# Designing a minibinder against a retron Se72 family effector protein

Target sequence: MAEVLTGRSVGVIRCYYPLKGYGFIRRLKGKDVFFYRSDASGEEMLFDGAQVSFILQEENKGPRAFEIERIG

Starting binder: SNMSIKEMMEESFRLAEEEPEKLGDLMEELADRAKSKKEAKEIRDAGRDYLEKAEEAEEEGEIDEDAFMSLATAFHDLFLLIEDEYPELKAD

The predicted pose of the binder on its target:
Amino acid sequence: MAEVLTGRSVGVIRCYYPLKGYGFIRRLKGKDVFFYRSDASGEEMLFDGAQVSFILQEENKGPRAFEIERIG
Amino acid sequence: SNMSIKEMMEESFRLAEEEPEKLGDLMEELADRAKSKKEAKEIRDAGRDYLEKAEEAEEEGEIDEDAFMSLATAFHDLFLLIEDEYPELKAD
Repeated sequence: MAEVLTGRSVGVIRCYYPLKGYGFIRRLKGKDVFFYRSDASGEEMLFDGAQVSFILQEENKGPRAFEIERIG
Repeated sequence: SNMSIKEMMEESFRLAEEEPEKLGDLMEELADRAKSKKEAKEIRDAGRDYLEKAEEAEEEGEIDEDAFMSLATAFHDLFLLIEDEYPELKAD
């Protein structure tokens, strides 16, 4: 519901690889969503289980998250 | 091997950069541990796709963001398949 009202998707950080600078967000439905560290508002929120909102963009190589922000 | 799936995933990142020929051996080991022929095929297909993309990137001398995202996604999908097969390996 919040996703519909804001145009943002929601999910939970599944994993983050700090040395490589990327990770994945799991969703209720659909494939996990790839993200780069540079598209998150802070590295401290990129832990397994953190709830986040993001702009979902479908790319040729799969879904990607932008403007990632912590929820709560 | 006594490596956890998470450790195998991290080792695969190193192998892709430093020793891509050994990555095929790791993919076969992961596929051999799969619970079904369908999952084993998915693992082998993901590994083959990754190795093809890595080989192309090495020939070009660099890897762009789209190719890197595709490689990372292929490994991530493989990691999830293995976690489903071996839930005891999720704990670190």

Everything said here about structures and binding comes from computational prediction, not from measurement.

## Design 1

With the binder swaps Ser36Asn/Met69Ala/His76Ile, predicted affinity fell, and the starting design remained the current lead. On binder helix 4, Met69 had lain against target Phe34 and residues 62–64, while His76 had packed on target Phe24 and hydrogen-bonded to target Asp32. Alanine has little reach and isoleucine cannot make that bond, which may explain why no reliable pose emerged. Binder Ser36, in a loop, had made no steady contact.

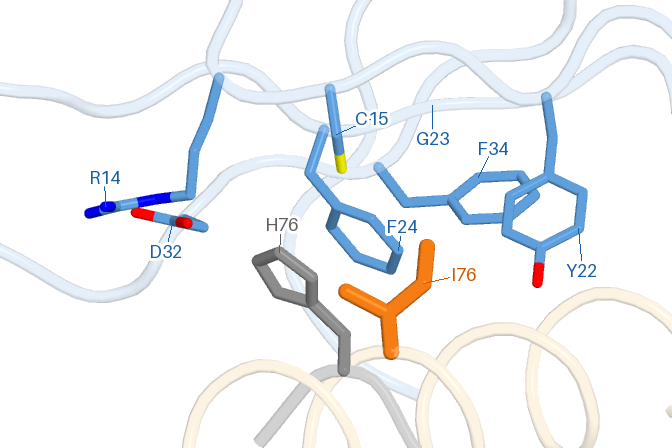
His76Ile overlaid on the earlier pose near target Phe24 and Asp32, with the old side chain gray, the new one orange and target residues blue. Each close-up shows one of several predicted models, with close polar atoms joined by dashes; the discussion ignores those that don't recur across predictions.

## Design 2

Glu17Ala/Ala72Gly/Asp77Ser was much less likely to bind, by the model, and could not be placed with confidence. The swaps removed the acid on binder helix 1 that paired with target Lys20, and the methyl group resting on target Tyr22 and Phe34. Glycine may also have loosened helix 4. Binder Asp77 had only grazed target Lys31.

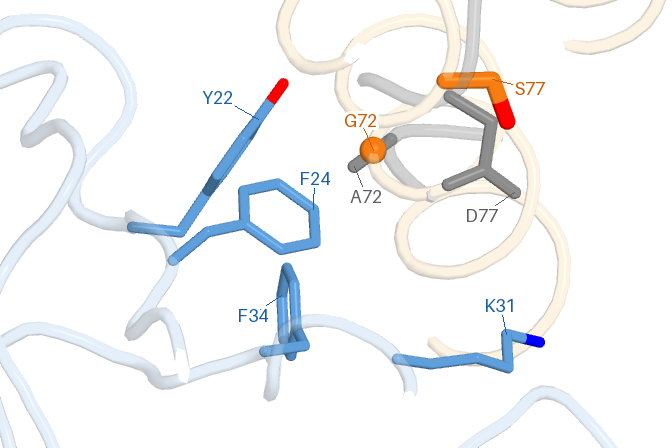
Ala72Gly and Asp77Ser with target Tyr22, Phe24, Lys31 and Phe34.

## Design 3

Glu39Thr/Asp77Tyr/Leu80Gln raised predicted affinity sharply and became the current lead. Binder Leu80 had packed on target Arg14, whereas glutamine's amide hydrogen-bonded to target Asp32. Neither Thr39 nor Tyr77 of the binder made steady contact.

Other contacts rearranged too. Binder Glu55, on helix 3, took over from Glu17 as the salt-bridge partner of target Lys20. Binder Pro20 met target Lys61, and binder Phe13 left target Tyr17. The gain could not be assigned to any one swap.

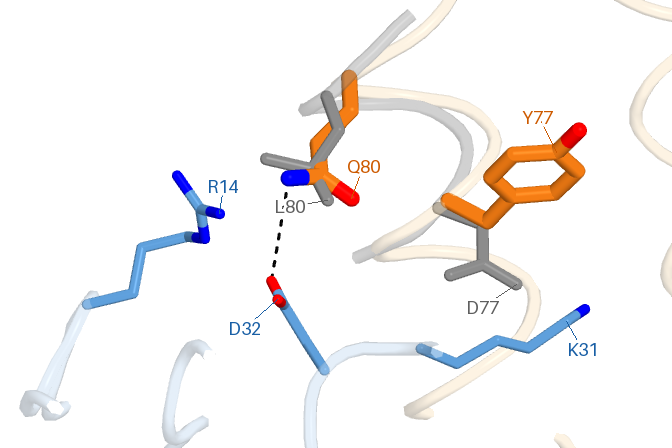
Leu80Gln and Asp77Tyr with target Arg14, Lys31 and Asp32.

## Design 4

Leu51Tyr/Glu55Gln/Phe68Pro was predicted to diminish binding severely. Binder Glu55 had paired with target Lys20 and hydrogen-bonded to target Tyr22, and binder Phe68 had packed on target Tyr22 and Phe34. The pose shifted, and none of the new residues held a steady contact. Glutamine lacks the charge for a salt bridge, while proline both removes the aromatic ring and probably distorts helix 4.

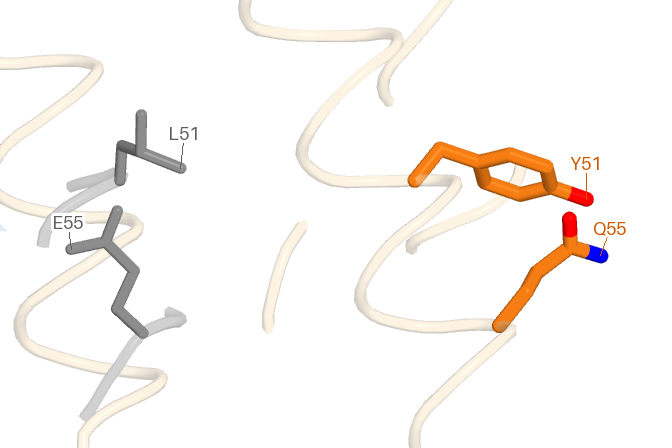
Glu55Gln and Leu51Tyr, with the old binder overlaid on the new pose and no target residue close enough to draw.

## Design 5

Predicted affinity was far lower with Phe68Ile/Met69Lys/Ala72Met. All three original binder residues had packed on target Phe34. Afterward, Ile68 had no steady partner, Lys69 only brushed target Tyr36, and Met72 scarcely reached target Tyr22. The binder moved, bringing helix 1 onto target Tyr17 and losing the salt bridge to target Lys20. The aromatic patch seemed sensitive to side-chain shape, charge or both.

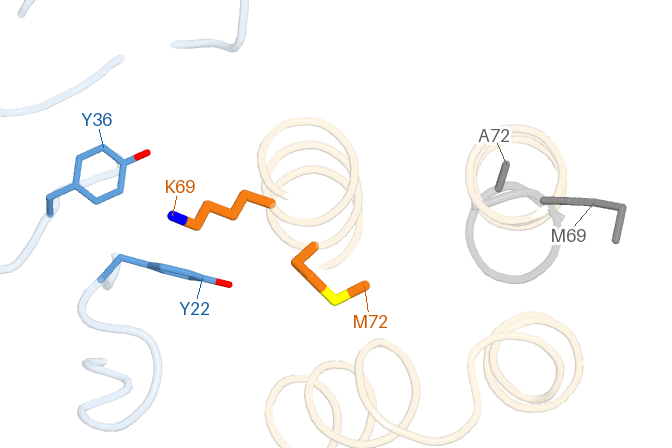
Met69Lys and Ala72Met near target Tyr22 and Tyr36, with the old binder overlaid on the new pose.

## Design 6

Glu55Asp/Glu58Asp/His76Leu was expected to hurt badly, and gave no dependable pose. Aspartate kept the charge at binder position 55 but, being a carbon shorter, may not have reached target Lys20 and Tyr22. Leucine could not replace the histidine's hydrogen bond to target Asp32. Binder Glu58 had been only marginally in touch with target Tyr36.

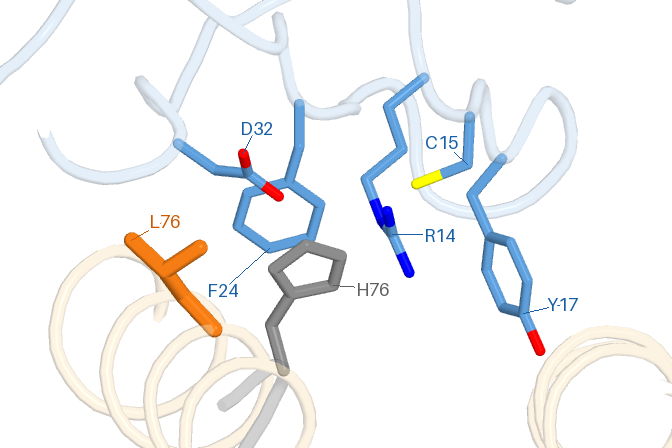
His76Leu among target Arg14, Phe24 and Asp32.

## Design 7

Asp66Glu/His76Leu also sent predicted affinity steeply down, leaving the pose uncertain. Binder Asp66 had formed a salt bridge with target Lys61, and glutamate at least preserved the charge. The likelier cause was the loss of binder His76, whose ring could both pack on target Phe24 and donate a hydrogen bond to target Asp32.

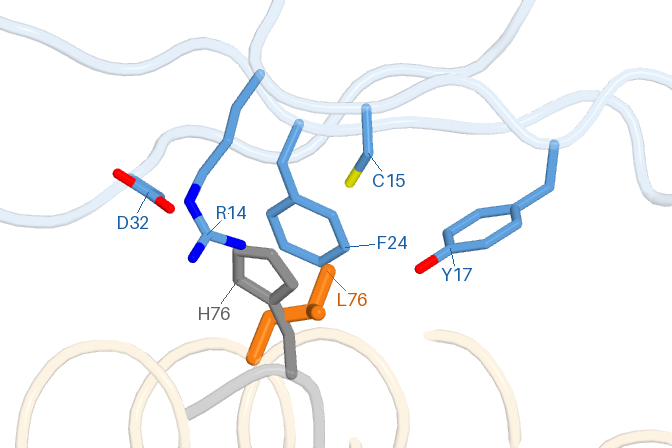
His76Leu beside target Phe24 and Asp32.

## Design 8

Met69Ile/Gln80Ala was more likely to bind, by the model, and replaced design 3 as the current lead. Binder Ile69 kept methionine's contacts with target Phe34 and Arg64 but not with Lys61. Its stiffer, branched side chain may have fitted this surface more snugly. Binder Thr73 gained packing on target Phe24, while binder Ala72 lost target Tyr22. Ala80 gave up the hydrogen bond to target Asp32, so that bond was apparently dispensable.

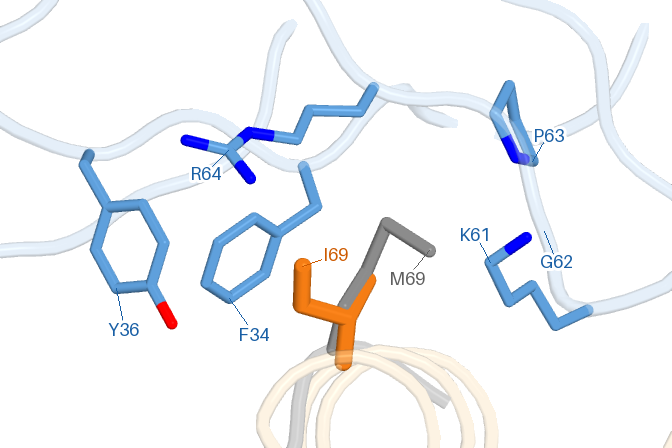
Met69Ile with target Phe34, Tyr36, Lys61 and Arg64.

## Design 9

Glu55Tyr/Ser70Ala/Thr73Ile lowered predicted affinity. Binder Tyr55 packed on target Tyr17 and Lys20 but made neither of glutamate's polar bonds. Ala70 lacked the hydroxyl that had bonded to the backbone of target Lys61, while Ile73 still touched target Phe24. In the shifted pose, binder Glu58 picked up target Lys20, but binder Glu65 lost target Tyr36 and Arg64. New packing seemed a poor exchange for the original polar network.

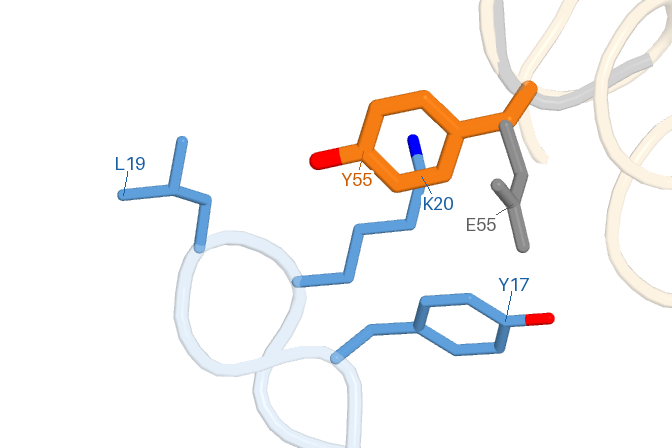
Glu55Tyr near target Tyr17 and Lys20, with the old binder overlaid on the new pose.

## Design 10

The model rated Glu52Phe/Ile69Lys far less likely to bind and found no convincing pose. Binder Glu52 had made no steady contact, so suspicion fell on position 69. Lysine there would put a positive charge against the ring of target Phe34 and beside the positive target Arg64, where isoleucine had offered nonpolar packing.

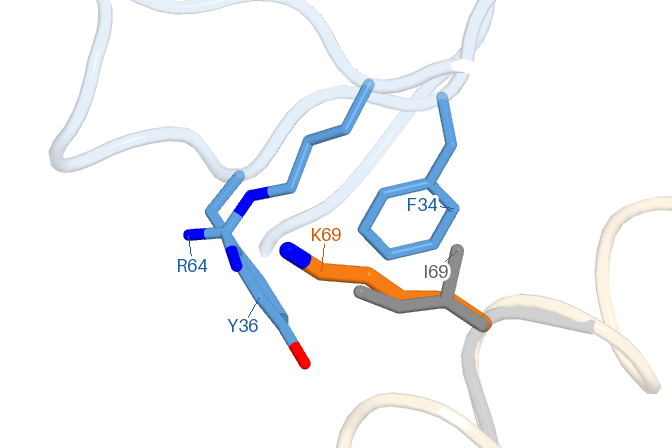
Ile69Lys overlaid on the earlier pose, with target Phe34, Tyr36 and Arg64.

## Design 11

Pro20Trp/Glu55Ala/Glu65Trp caused a large fall in predicted affinity, with no trustworthy placement. Binder Glu65 had hydrogen-bonded to target Tyr36 and paired with target Arg64. Replacing it along with Glu55 removed two salt bridges at once. Tryptophan may also have been too bulky where binder Pro20, on helix 2, had touched target Lys61.

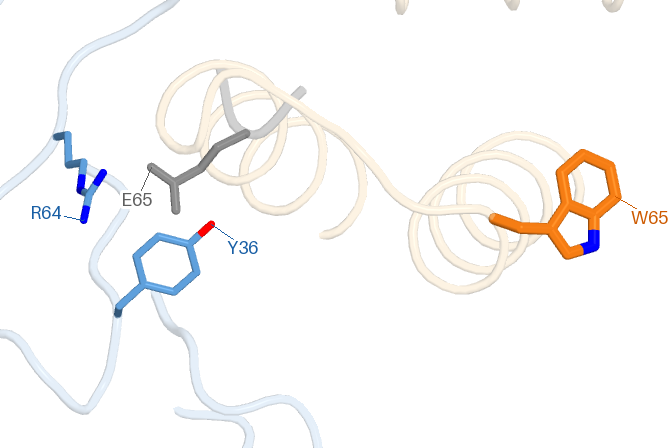
Glu65Trp overlaid on the earlier pose, beside target Tyr36 and Arg64.

## Design 12

Ser36Asn/Thr73Gly was predicted to weaken binding greatly, and its pose was unresolved. Binder Ser36 had no steady target partner, but Thr73 had packed on target Phe24. Glycine probably cost both that contact and some stability in helix 4, although an effect from the loop swap could not be excluded.

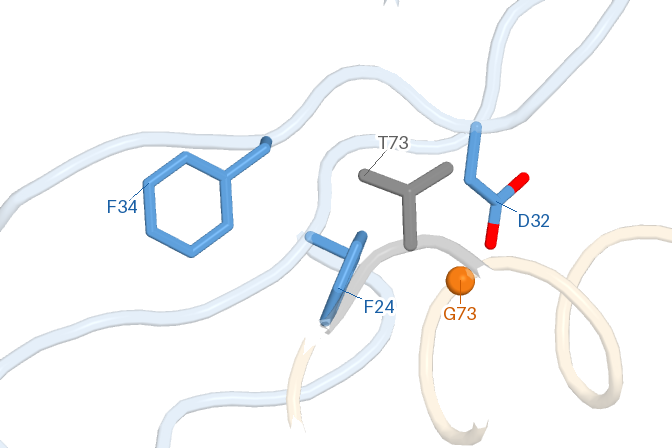
Thr73Gly with target Phe24, Asp32 and Phe34.

## Design 13

With Leu51Thr/Glu55Lys/Ile69Thr, predicted affinity dropped a long way. Binder Thr69 still packed on target Phe34 and added a hydrogen bond to target Tyr36, though it lost target Arg64. Thr51 lost leucine's faint contact with target Tyr22, and Lys55 found no steady partner. The charge reversal was a plausible cause, since it turned attraction to target Lys20 into repulsion.

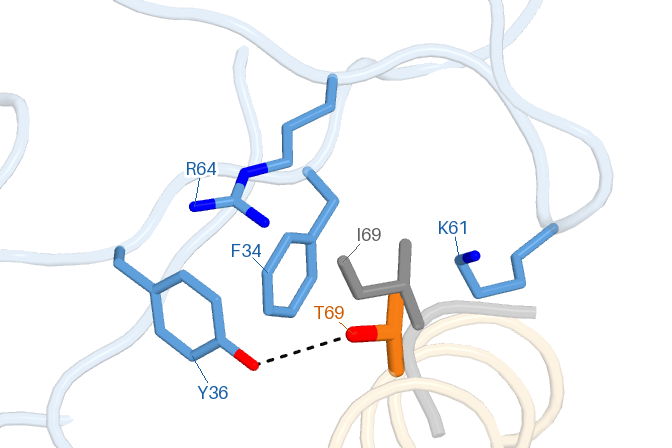
Ile69Thr with target Phe34, Tyr36, Lys61 and Arg64.

## Design 14

Leu51Tyr/Ile69Met/Ala72Ile was expected to hurt binding. Yet binder Tyr51 hydrogen-bonded to target Tyr22, Met69 regained target Lys61, and Ile72 touched target Tyr22, Phe24 and Phe34, where alanine had touched only Phe34. Binder Phe68, however, lost target Phe34. Extra bulk at position 72 may have crowded it away, but the contacts did not fully explain the decline.

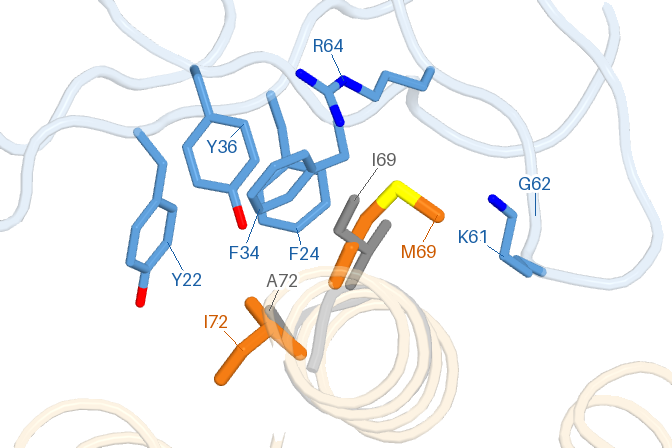
Ile69Met and Ala72Ile with target Tyr22, Phe24, Phe34 and Arg64.

## Design 15

Leu51Ile/His76Leu left predicted affinity much lower and the binder without a credible pose. The swap at binder position 51 was conservative and affected only a glancing contact with target Tyr22. This again pointed to binder His76: every design that put an aliphatic side chain next to target Asp32 at this position had lost its pose.

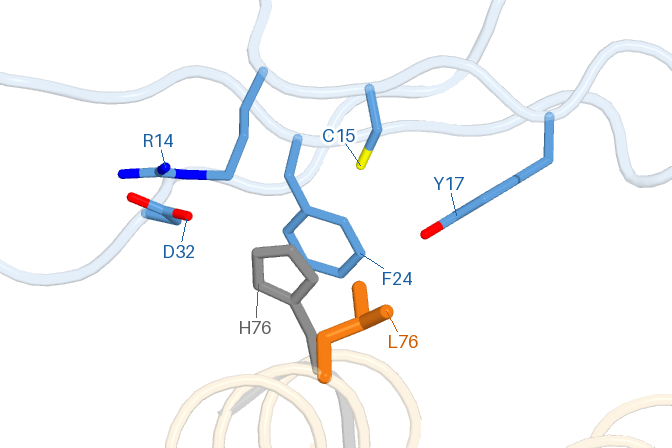
His76Leu overlaid on the earlier pose, near target Phe24 and Asp32.

## Design 16

Pro20Thr/Lys53Gln/Ala80Gln was predicted to boost binding and took over as the current lead. Binder Thr20 packed on target Lys61 as proline had, and position 53 stayed out of contact. Gln80 reached target Arg14, which alanine had not, this time without bonding to target Asp32. That packing may have contributed, but design 8 had improved while losing glutamine here, so its value was uncertain.

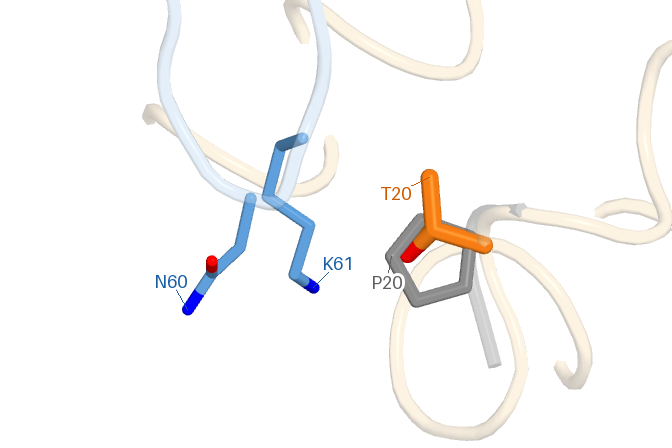
Pro20Thr with target Asn60 and Lys61.

## Design 17

Glu21Asp/Gln80Glu/Glu83Ala left predicted affinity essentially unchanged, so the current lead stood. Binder Glu80 formed salt bridges with target Arg14 and Arg26, while binder positions 21 and 83 made no steady contact before or after. The new pairs may have been offset by the cost of shedding water, or by binder Lys90 approaching the like-charged target Arg14.

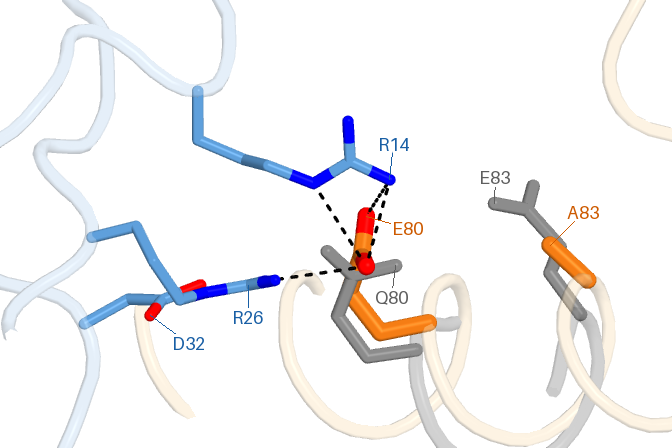
Gln80Glu and Glu83Ala with target Arg14, Arg26 and Asp32.

## What the predictions favor

Design 16 was the best overall, with a confidently modelled interface and far higher predicted affinity than the start. Relative to the start, it carried Pro20Thr/Glu39Thr/Lys53Gln/Met69Ile/Asp77Tyr/Leu80Gln.

Final binder: SNMSIKEMMEESFRLAEEETEKLGDLMEELADRAKSKKTAKEIRDAGRDYLEQAEEAEEEGEIDEDAFISLATAFHYLFQLIEDEYPELKAD

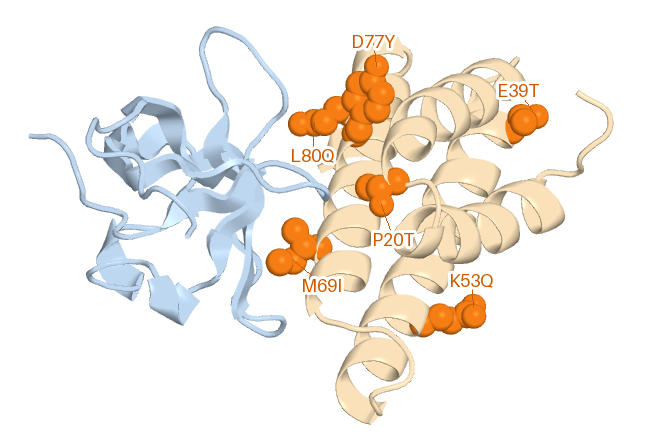
The final complex, with the target pale blue, the binder pale orange and side chains that differ from the start as orange spheres.

Because swaps always came in groups, the preferences at individual positions were inferences. The predictions favored binder helix 4 lying across the aromatic residues of the target's strands. Binder Phe68 covered target Tyr22 and Phe34, nonpolar Ile69 fitted target Phe34, Tyr36 and Arg64, small Ala72 sat on target Phe34, and Thr73 met target Phe24. Binder His76 supplied both a ring for target Phe24 and a hydrogen bond for target Asp32.

Around this core, the model favored glutamate at binder position 55 for target Lys20 and Tyr22, and at 65 for target Tyr36 and Arg64. Binder Thr20 and Asp66 packed on target Lys61, whose backbone bonded to the hydroxyl of binder Ser70. Position 80 was tolerant, and salt bridges there brought no net predicted gain.

The predictions argued against aliphatic residues at binder position 76, replacing Glu55 or Phe68, lysine at 69, extra bulk at 72, and glycine or proline within helix 4.